Fitting a nanobody to iron-regulated surface determinant protein A

A tryptophan lies on one strand of this site, with an isoleucine, a tyrosine and a threonine along another strand nearby. The target is iron-regulated surface determinant protein A from Listeriaceae, possibly a single domain of it, and the binder was a nanobody of 126 residues. Every structure and outcome below was computed, and none was measured.

The target sequence: STLSDGIYTIPFVAKKANDDSNSSMQNYFNNPAWLKVKNGKKMVAMTVNDNKTVTALKTTLAGTLQDVKVVSEDKDANTRIVEFEVEDLNQPLAAHVNYEAPFNGSVYKGQADFRYVFDTAK

The starting nanobody: EVQLLESGGGLVQAGDSLRLSCAASGRIGSGYVFGWFRQAPGKEREFVAAILGTTGTWYYADSVKGRFTISRDNAKNTVYLQMNSLKPEDTAIYYCAAPEGKRGVKIDSPDSWKYWGQGTQVTVSS

Residues are numbered sequentially along each chain, without an antibody numbering scheme. At the start, the binder's CDR2 loop gathered around that tryptophan, target Trp34, while CDR3 made backbone hydrogen bonds with target Ile7 and Thr9. In each round a script mutated the working design, meaning the best binder so far, and the variant was compared with it.

Round 1 put aspartate in place of Thr54, methionine in place of Tyr59 and glutamate in place of Arg103. The threonine had rested on target Asn30, the tyrosine on target Ile7 and Trp34, and the arginine had grazed target Thr9, Pro11 and Lys122. Together the mutations were predicted to weaken binding greatly. Met59 kept the tyrosine's partners, but Asp54 had no steady contact and Glu103 only brushed target Thr9. Lost packing or added negative charge may have been responsible.

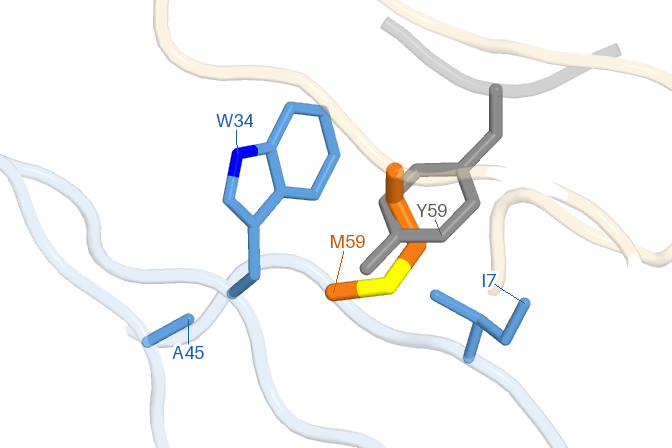
Methionine in place of Tyr59 near target Ile7, Trp34 and Ala45, with the old side chain gray, the new one orange and the target blue. Each close-up shows one of several predicted models, with close polar atoms joined by dashes; the text follows the consensus of the predictions, so the two can differ.

Round 2 tried asparagine in place of Thr54, by target Asn30, and lysine in place of Ile107, which lay against target Ile7 and Trp34. Honestly, the modelled mutant looked like a step backward. Asn54 hardly reached its neighbor, while Lys107 kept both the packing and the backbone bond to target Ile7. A charged tip may be a poor substitute for a compact hydrocarbon there.

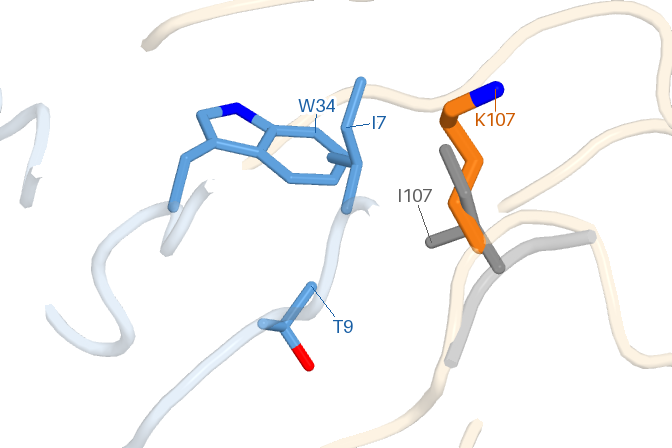
Lysine in place of Ile107, with target Ile7, Thr9 and Trp34.

Round 3 brought aspartate in place of Gly31, isoleucine in place of Leu52 and phenylalanine in place of Thr55. On the target, the glycine had skimmed Asn31 and Pro32, the leucine had covered Pro32 and Trp34, and the threonine had touched Thr47. The variant was expected to bind about as avidly as the working design, which stayed. Asp31 settled on target Asn31, Ile52 added target Thr9, and Phe55 shifted to target Asn49. New contacts did not add up to a gain.

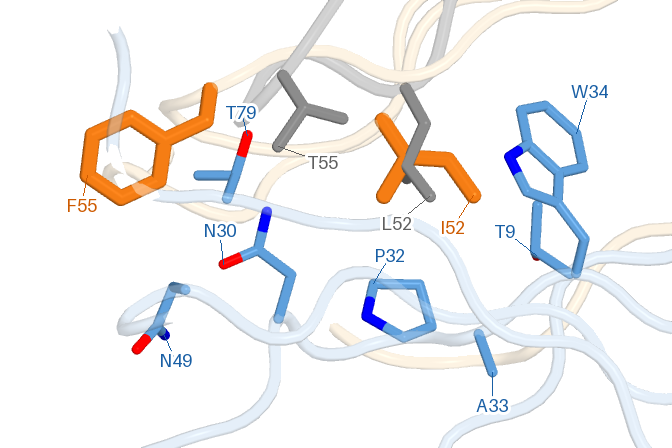
Isoleucine in place of Leu52 and phenylalanine in place of Thr55, with target Thr9, Pro32, Trp34 and Asn49.

Round 4 placed tyrosine in place of Lys106, which leaned on target Tyr8, and leucine in place of Ile107, beside target Ile7 and Trp34. This binder was a far weaker predicted hit, and it could not be placed reliably on the target. Isoleucine branches next to the backbone and favors an extended strand more than leucine does, which may have mattered, though the tyrosine could equally have been at fault.

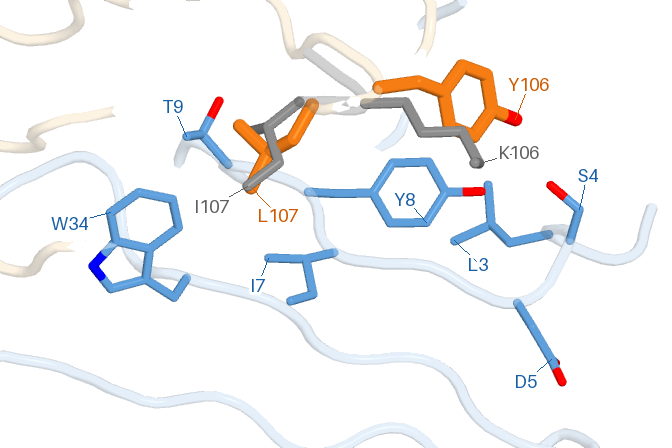
Tyrosine in place of Lys106 and leucine in place of Ile107, overlaid on the earlier pose near target Ile7, Tyr8 and Trp34.

Round 5 combined arginine in place of Gly31, asparagine in place of Leu52 and serine in place of Trp58. The glycine had been at the fringe of target Asn31 and Pro32, the leucine on target Pro32 and Trp34, and the binder's tryptophan just within reach of target Trp34. On this prediction, the mutations would make binding weaker. Arg31 found no lasting partner, and Ser58 stayed marginal. Asn52 kept its packing and hydrogen-bonded to the backbone of target Pro32, but a polar amide probably suits those rings less than leucine does.

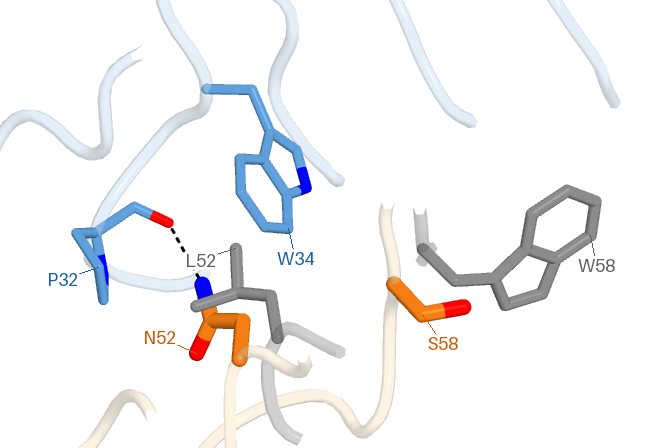
Asparagine in place of Leu52 and serine in place of Trp58, with target Pro32 and Trp34.

Round 6 used serine in place of Thr57, glutamine in place of Lys106 and valine in place of Ile107. The old residues had touched target Trp34, Tyr8, and the Ile7 and Trp34 pair, respectively. The set left predicted binding essentially unchanged and was not kept. Ser57 hydrogen-bonded to target Trp34, Gln106 bonded to the backbone of target Asp5, and Val107 retained the isoleucine's contacts. Valine shares isoleucine's branching, which may explain why it was tolerated.

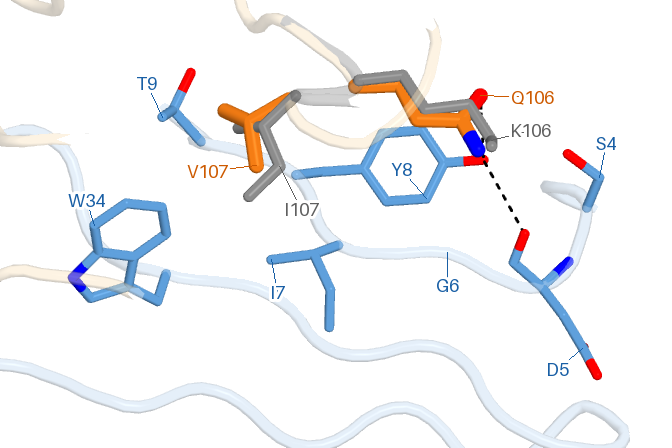
Glutamine in place of Lys106 and valine in place of Ile107, with target Asp5, Ile7, Tyr8 and Trp34.

Round 7 introduced arginine in place of Gly31, near target Asn31, isoleucine in place of Val33, on target Thr9, and arginine in place of Lys106, on target Tyr8. In the model, this mutant looked like a long step backward. No dependable binding position emerged, so there were no contacts to explain it. All three residues had grown, making crowding one possibility.

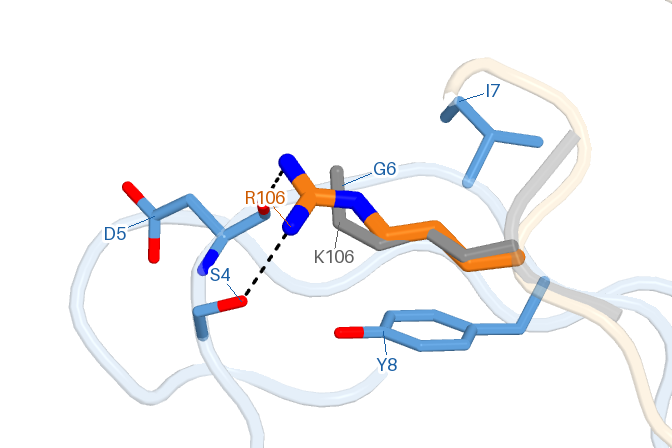
Arginine in place of Lys106, with target Ser4 through Tyr8.

Round 8 set tyrosine in place of Ile51, Thr54 and Ile107. The first had no regular target contact, the second touched target Asn30, and the third touched target Ile7 and Trp34. The variant was predicted to bind far less avidly than the working design, and its placement was again uncertain. The rings may have been too bulky for the interface or for the nanobody's own fold.

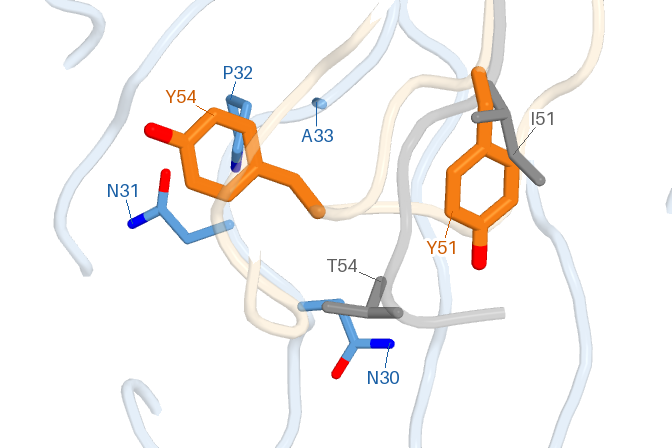
Tyrosine in place of Thr54 and Ile51, overlaid on the earlier pose near target Asn30 through Ala33.

Round 9 paired methionine in place of Gly104, which only skirted target Thr9 and Pro11, with valine in place of Ile107, on target Ile7 and Trp34. This binder was a stronger predicted hit and became the working design. Met104 reached target Leu3, Tyr8, Ile10, Thr120 and Lys122, and made a backbone hydrogen bond with target Ala121. Val107 held on to target Ile7 and traded Trp34 for Tyr8. A flexible, nonpolar side chain filling space that glycine left empty is a plausible explanation, although the methionine was never tested alone.

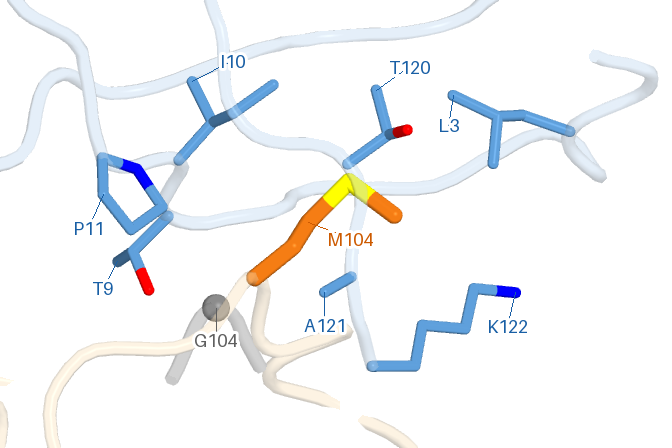
Methionine in place of Gly104, with target Leu3, Ile10, Thr120, Ala121 and Lys122.

Round 10 tested glutamine in place of Thr55, now resting on target Asn30, and phenylalanine in place of Tyr59, on target Ile7 and Trp34. On this prediction, the pair would make binding much the same, and neither was kept. Gln55 only brushed target Asn30, Asn49 and Thr79. Phe59 packed as tyrosine had, suggesting that the hydroxyl was dispensable.

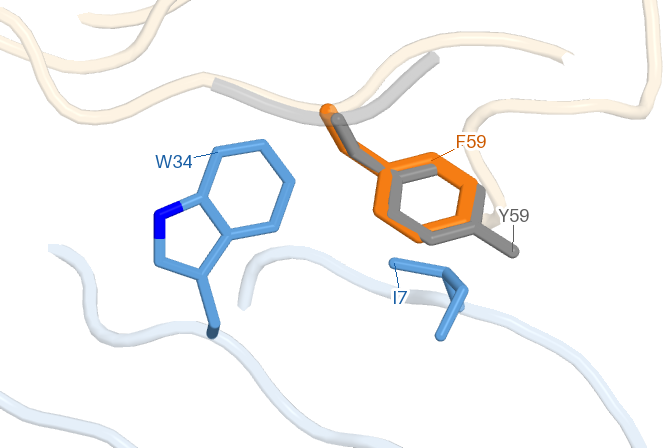
Phenylalanine in place of Tyr59, with target Ile7 and Trp34.

Round 11 repeated phenylalanine in place of Tyr59, adding tyrosine in place of Leu52 and lysine in place of Arg103. The leucine had been touching target Thr9, Pro32 and Trp34, and the arginine had packed on target Lys122 and bonded to its backbone. The combination sharply weakened predicted binding. Tyr52 lost target Thr9, and Lys103 lost the hydrogen bond. Since Phe59 had just seemed harmless, suspicion fell on the ring at 52 or the shorter reach of lysine.

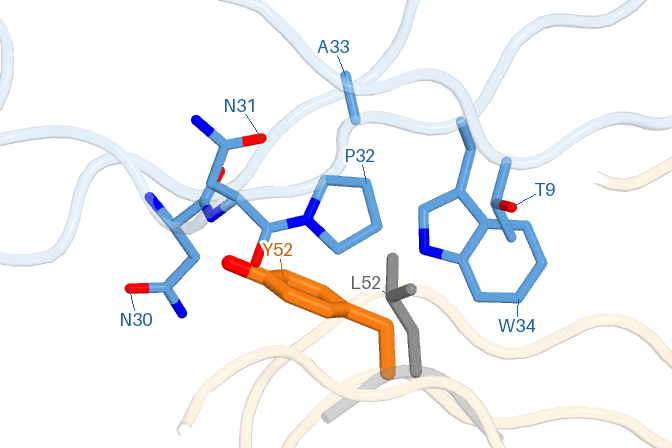
Tyrosine in place of Leu52, with target Thr9, Pro32 and Trp34.

Round 12 made a single mutation, serine in place of Trp58, which had only glancing contact with target Trp34. Honestly, the computed mutant looked like an improvement, and it was carried forward. Ser58 was just as peripheral, so the contacts did not explain the gain. The result did suggest that the setback in round 5 had come from the other mutations.

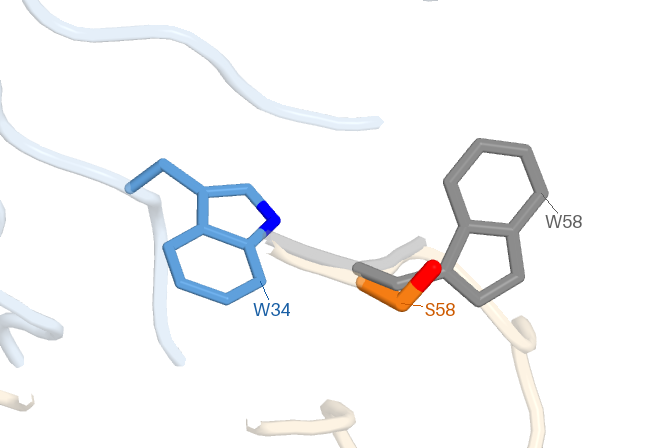
Serine in place of Trp58, with target Trp34.

Round 13 put histidine in place of Gly31, serine in place of Thr57 and arginine in place of Tyr59. The glycine had no steady partner, the threonine hydrogen-bonded to target Trp34, and the tyrosine lay on target Ile7 and Trp34. The variant was expected to bind more avidly than the working design and replaced it. His31 stayed out of regular contact, Ser57 kept the bond, and Arg59 took over the packing, as its long chain and flat tip allow. CDR3 gained contacts with target Ser4, Gly6 and Trp34, though Met104 let go of target Leu3. The loops may have settled better, but no single mutation could be credited.

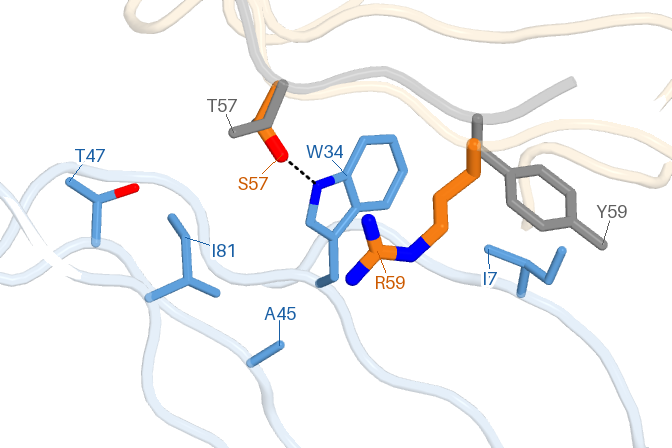
Arginine in place of Tyr59 and serine in place of Thr57, with target Ile7, Trp34 and Thr47.

Round 14 tried isoleucine in place of Leu52 and Val105, and phenylalanine in place of Val107. On the target, Leu52 had covered Pro32 and Trp34, Val105 had paired with the Thr9 backbone, and Val107 had held Ile7 and Trp34. This binder was a much weaker predicted hit. The mutated residues kept their contacts, and both isoleucines added packing on target Thr9. However, binder Tyr32 left target Pro11, and binder Thr54 lost its bond to the backbone of target Asn31. Extra bulk may have nudged the nanobody out of position.

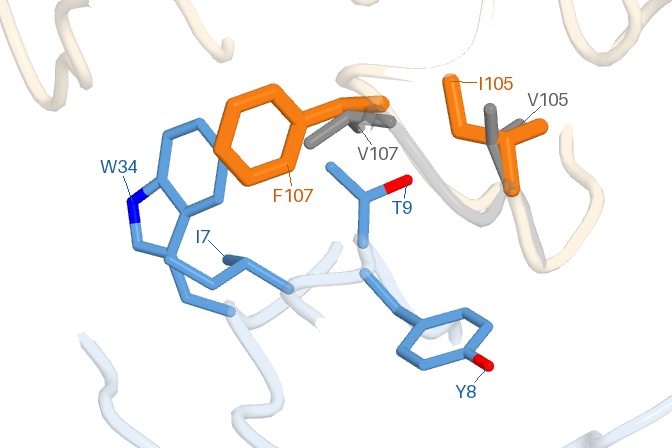
Phenylalanine in place of Val107 and isoleucine in place of Val105, with target Ile7, Tyr8, Thr9 and Trp34.

Round 15 placed proline in place of Val107, which touched target Ile7 and Trp34 and paired with the Ile7 backbone. On this prediction, the mutation would make binding far weaker. Pro107 lost the backbone bond and merely grazed the target, while binder Lys106 and Asp108 came away from target Ser4 and Gly6. Proline has no amide hydrogen to donate, so it probably broke the strand pairing.

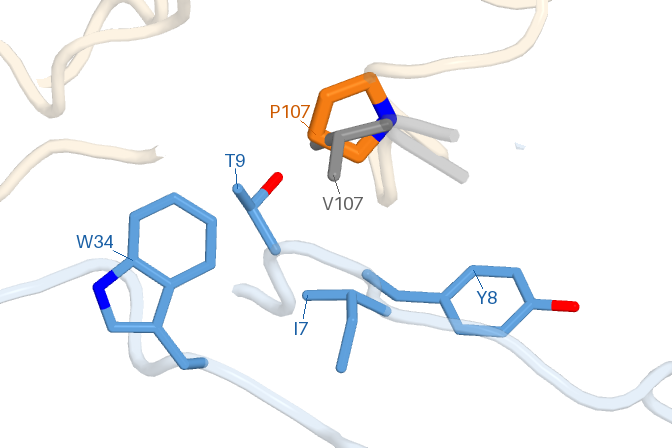
Proline in place of Val107, with target Ile7, Tyr8, Thr9 and Trp34.

Round 16 tested tryptophan in place of Leu52, over target Pro32 and Trp34. It was predicted to weaken binding severely. Trp52 kept both partners and added target Thr9, but binder Thr54 and Ser57 lost their hydrogen bonds to target Asn31 and Trp34, and binder Tyr32 left target Pro11. The large ring apparently made room at its neighbors' expense.

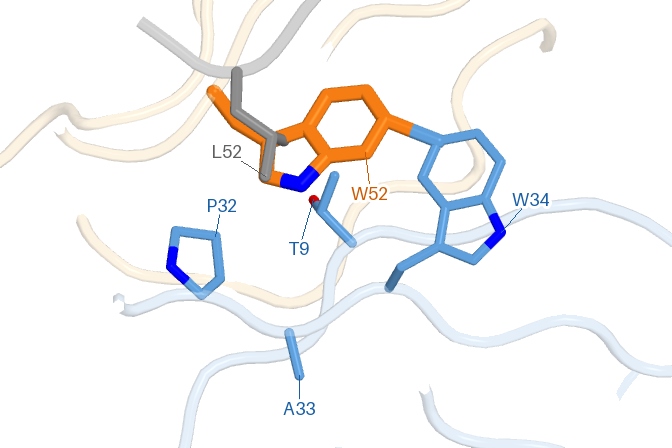
Tryptophan in place of Leu52, with target Thr9, Pro32 and Trp34.

Round 17 brought tyrosine in place of Val33, on target Thr9, and tryptophan in place of Lys106, which touched target Ser4 and Tyr8 and bonded to the backbone of target Asp5. The modelled mutant looked like a big step backward. Tyr33 gained a hydrogen bond to target Thr9 and packing on target Pro32, but Trp106 lost the lysine's bond. Binder Tyr32 and Thr54 again lost their holds on target Pro11 and Asn31, consistent with crowding.

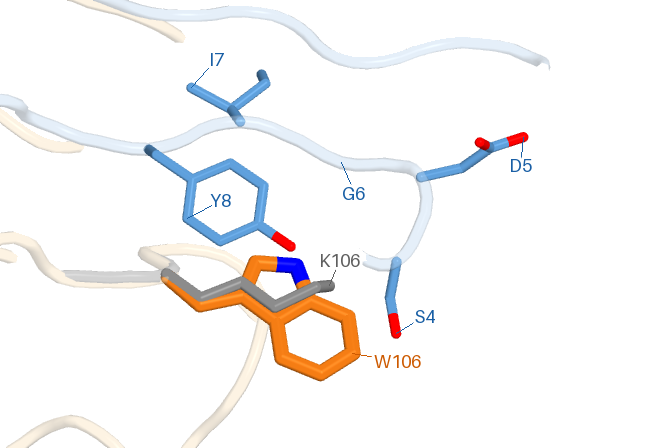
Tryptophan in place of Lys106, with target Ser4, Asp5 and Tyr8.

Round 18 combined asparagine in place of Leu52, arginine in place of Met104 and isoleucine in place of Val105. On the target, the leucine had covered Pro32 and Trp34, the methionine had contacted Tyr8, Ile10 and Thr120 through Lys122, and the valine had paired with Thr9. The variant was expected to bind much less avidly than the working design. Ile105 kept the pairing, and Asn52 exchanged packing on target Pro32 for a bond to its backbone. Arg104 bonded to the backbone of target Thr120 but left target Lys122, where binder Arg103 also lost its bond. New hydrogen bonds probably could not repay putting polar groups against nonpolar surfaces.

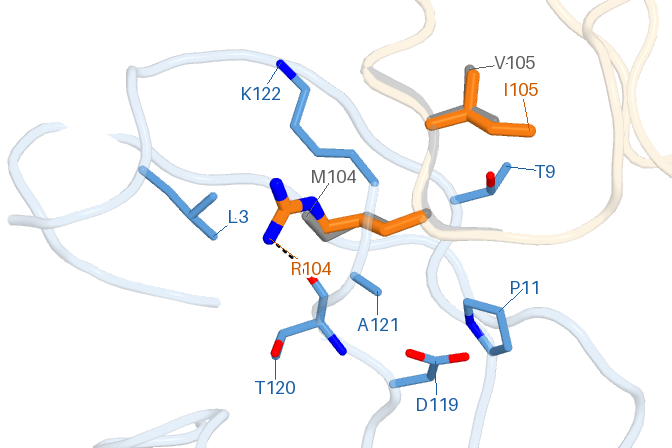
Arginine in place of Met104 and isoleucine in place of Val105, with target Thr9, Thr120, Ala121 and Lys122.

The best design overall came from round 13. It carried His31, Ser57, Ser58, Arg59, Met104 and Val107, had a confidently modelled interface, and was predicted to bind far better than the start.

The final sequence: EVQLLESGGGLVQAGDSLRLSCAASGRIGSHYVFGWFRQAPGKEREFVAAILGTTGSSRYADSVKGRFTISRDNAKNTVYLQMNSLKPEDTAIYYCAAPEGKRMVKVDSPDSWKYWGQGTQVTVSS

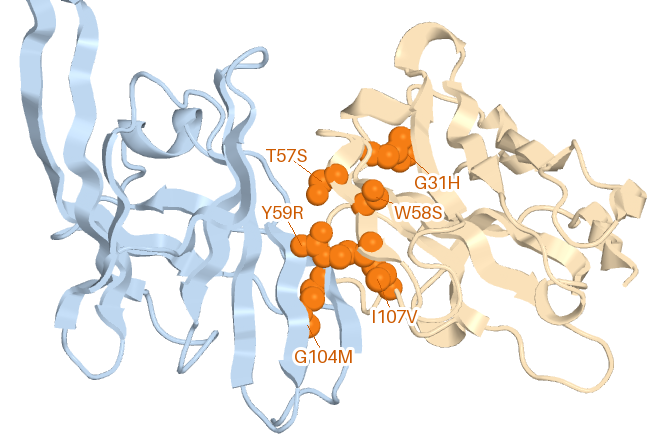
The final complex, with the target pale blue, the binder pale orange and the side chains that differ from the start as orange spheres.

For this target, the predictions favor a CDR3 whose backbone pairs with target Ile7 and Thr9 through binder positions 107 and 105. Position 107 suited a compact, branched side chain, valine or isoleucine. Methionine at binder 104 reached target Tyr8, Ile10 and the chain's end, flanked by Arg103 on target Lys122. Lysine or glutamine at binder 106 could lie on target Tyr8 and bond to target Asp5.

Around target Trp34, the predictions favor a medium aliphatic residue at binder 52, a small hydroxyl at 57 and serine over tryptophan at 58. Position 59 was more permissive, accepting an aromatic ring or arginine. The clearest things to avoid are proline at 107 and tryptophan at 52, each tested alone. Judged only in combinations, aromatics at binder 33, 106 and 107, asparagine at 52, arginine at 104 and replacements for Thr54 also fared poorly. Extra contact at one position was seldom worth disturbing its neighbors.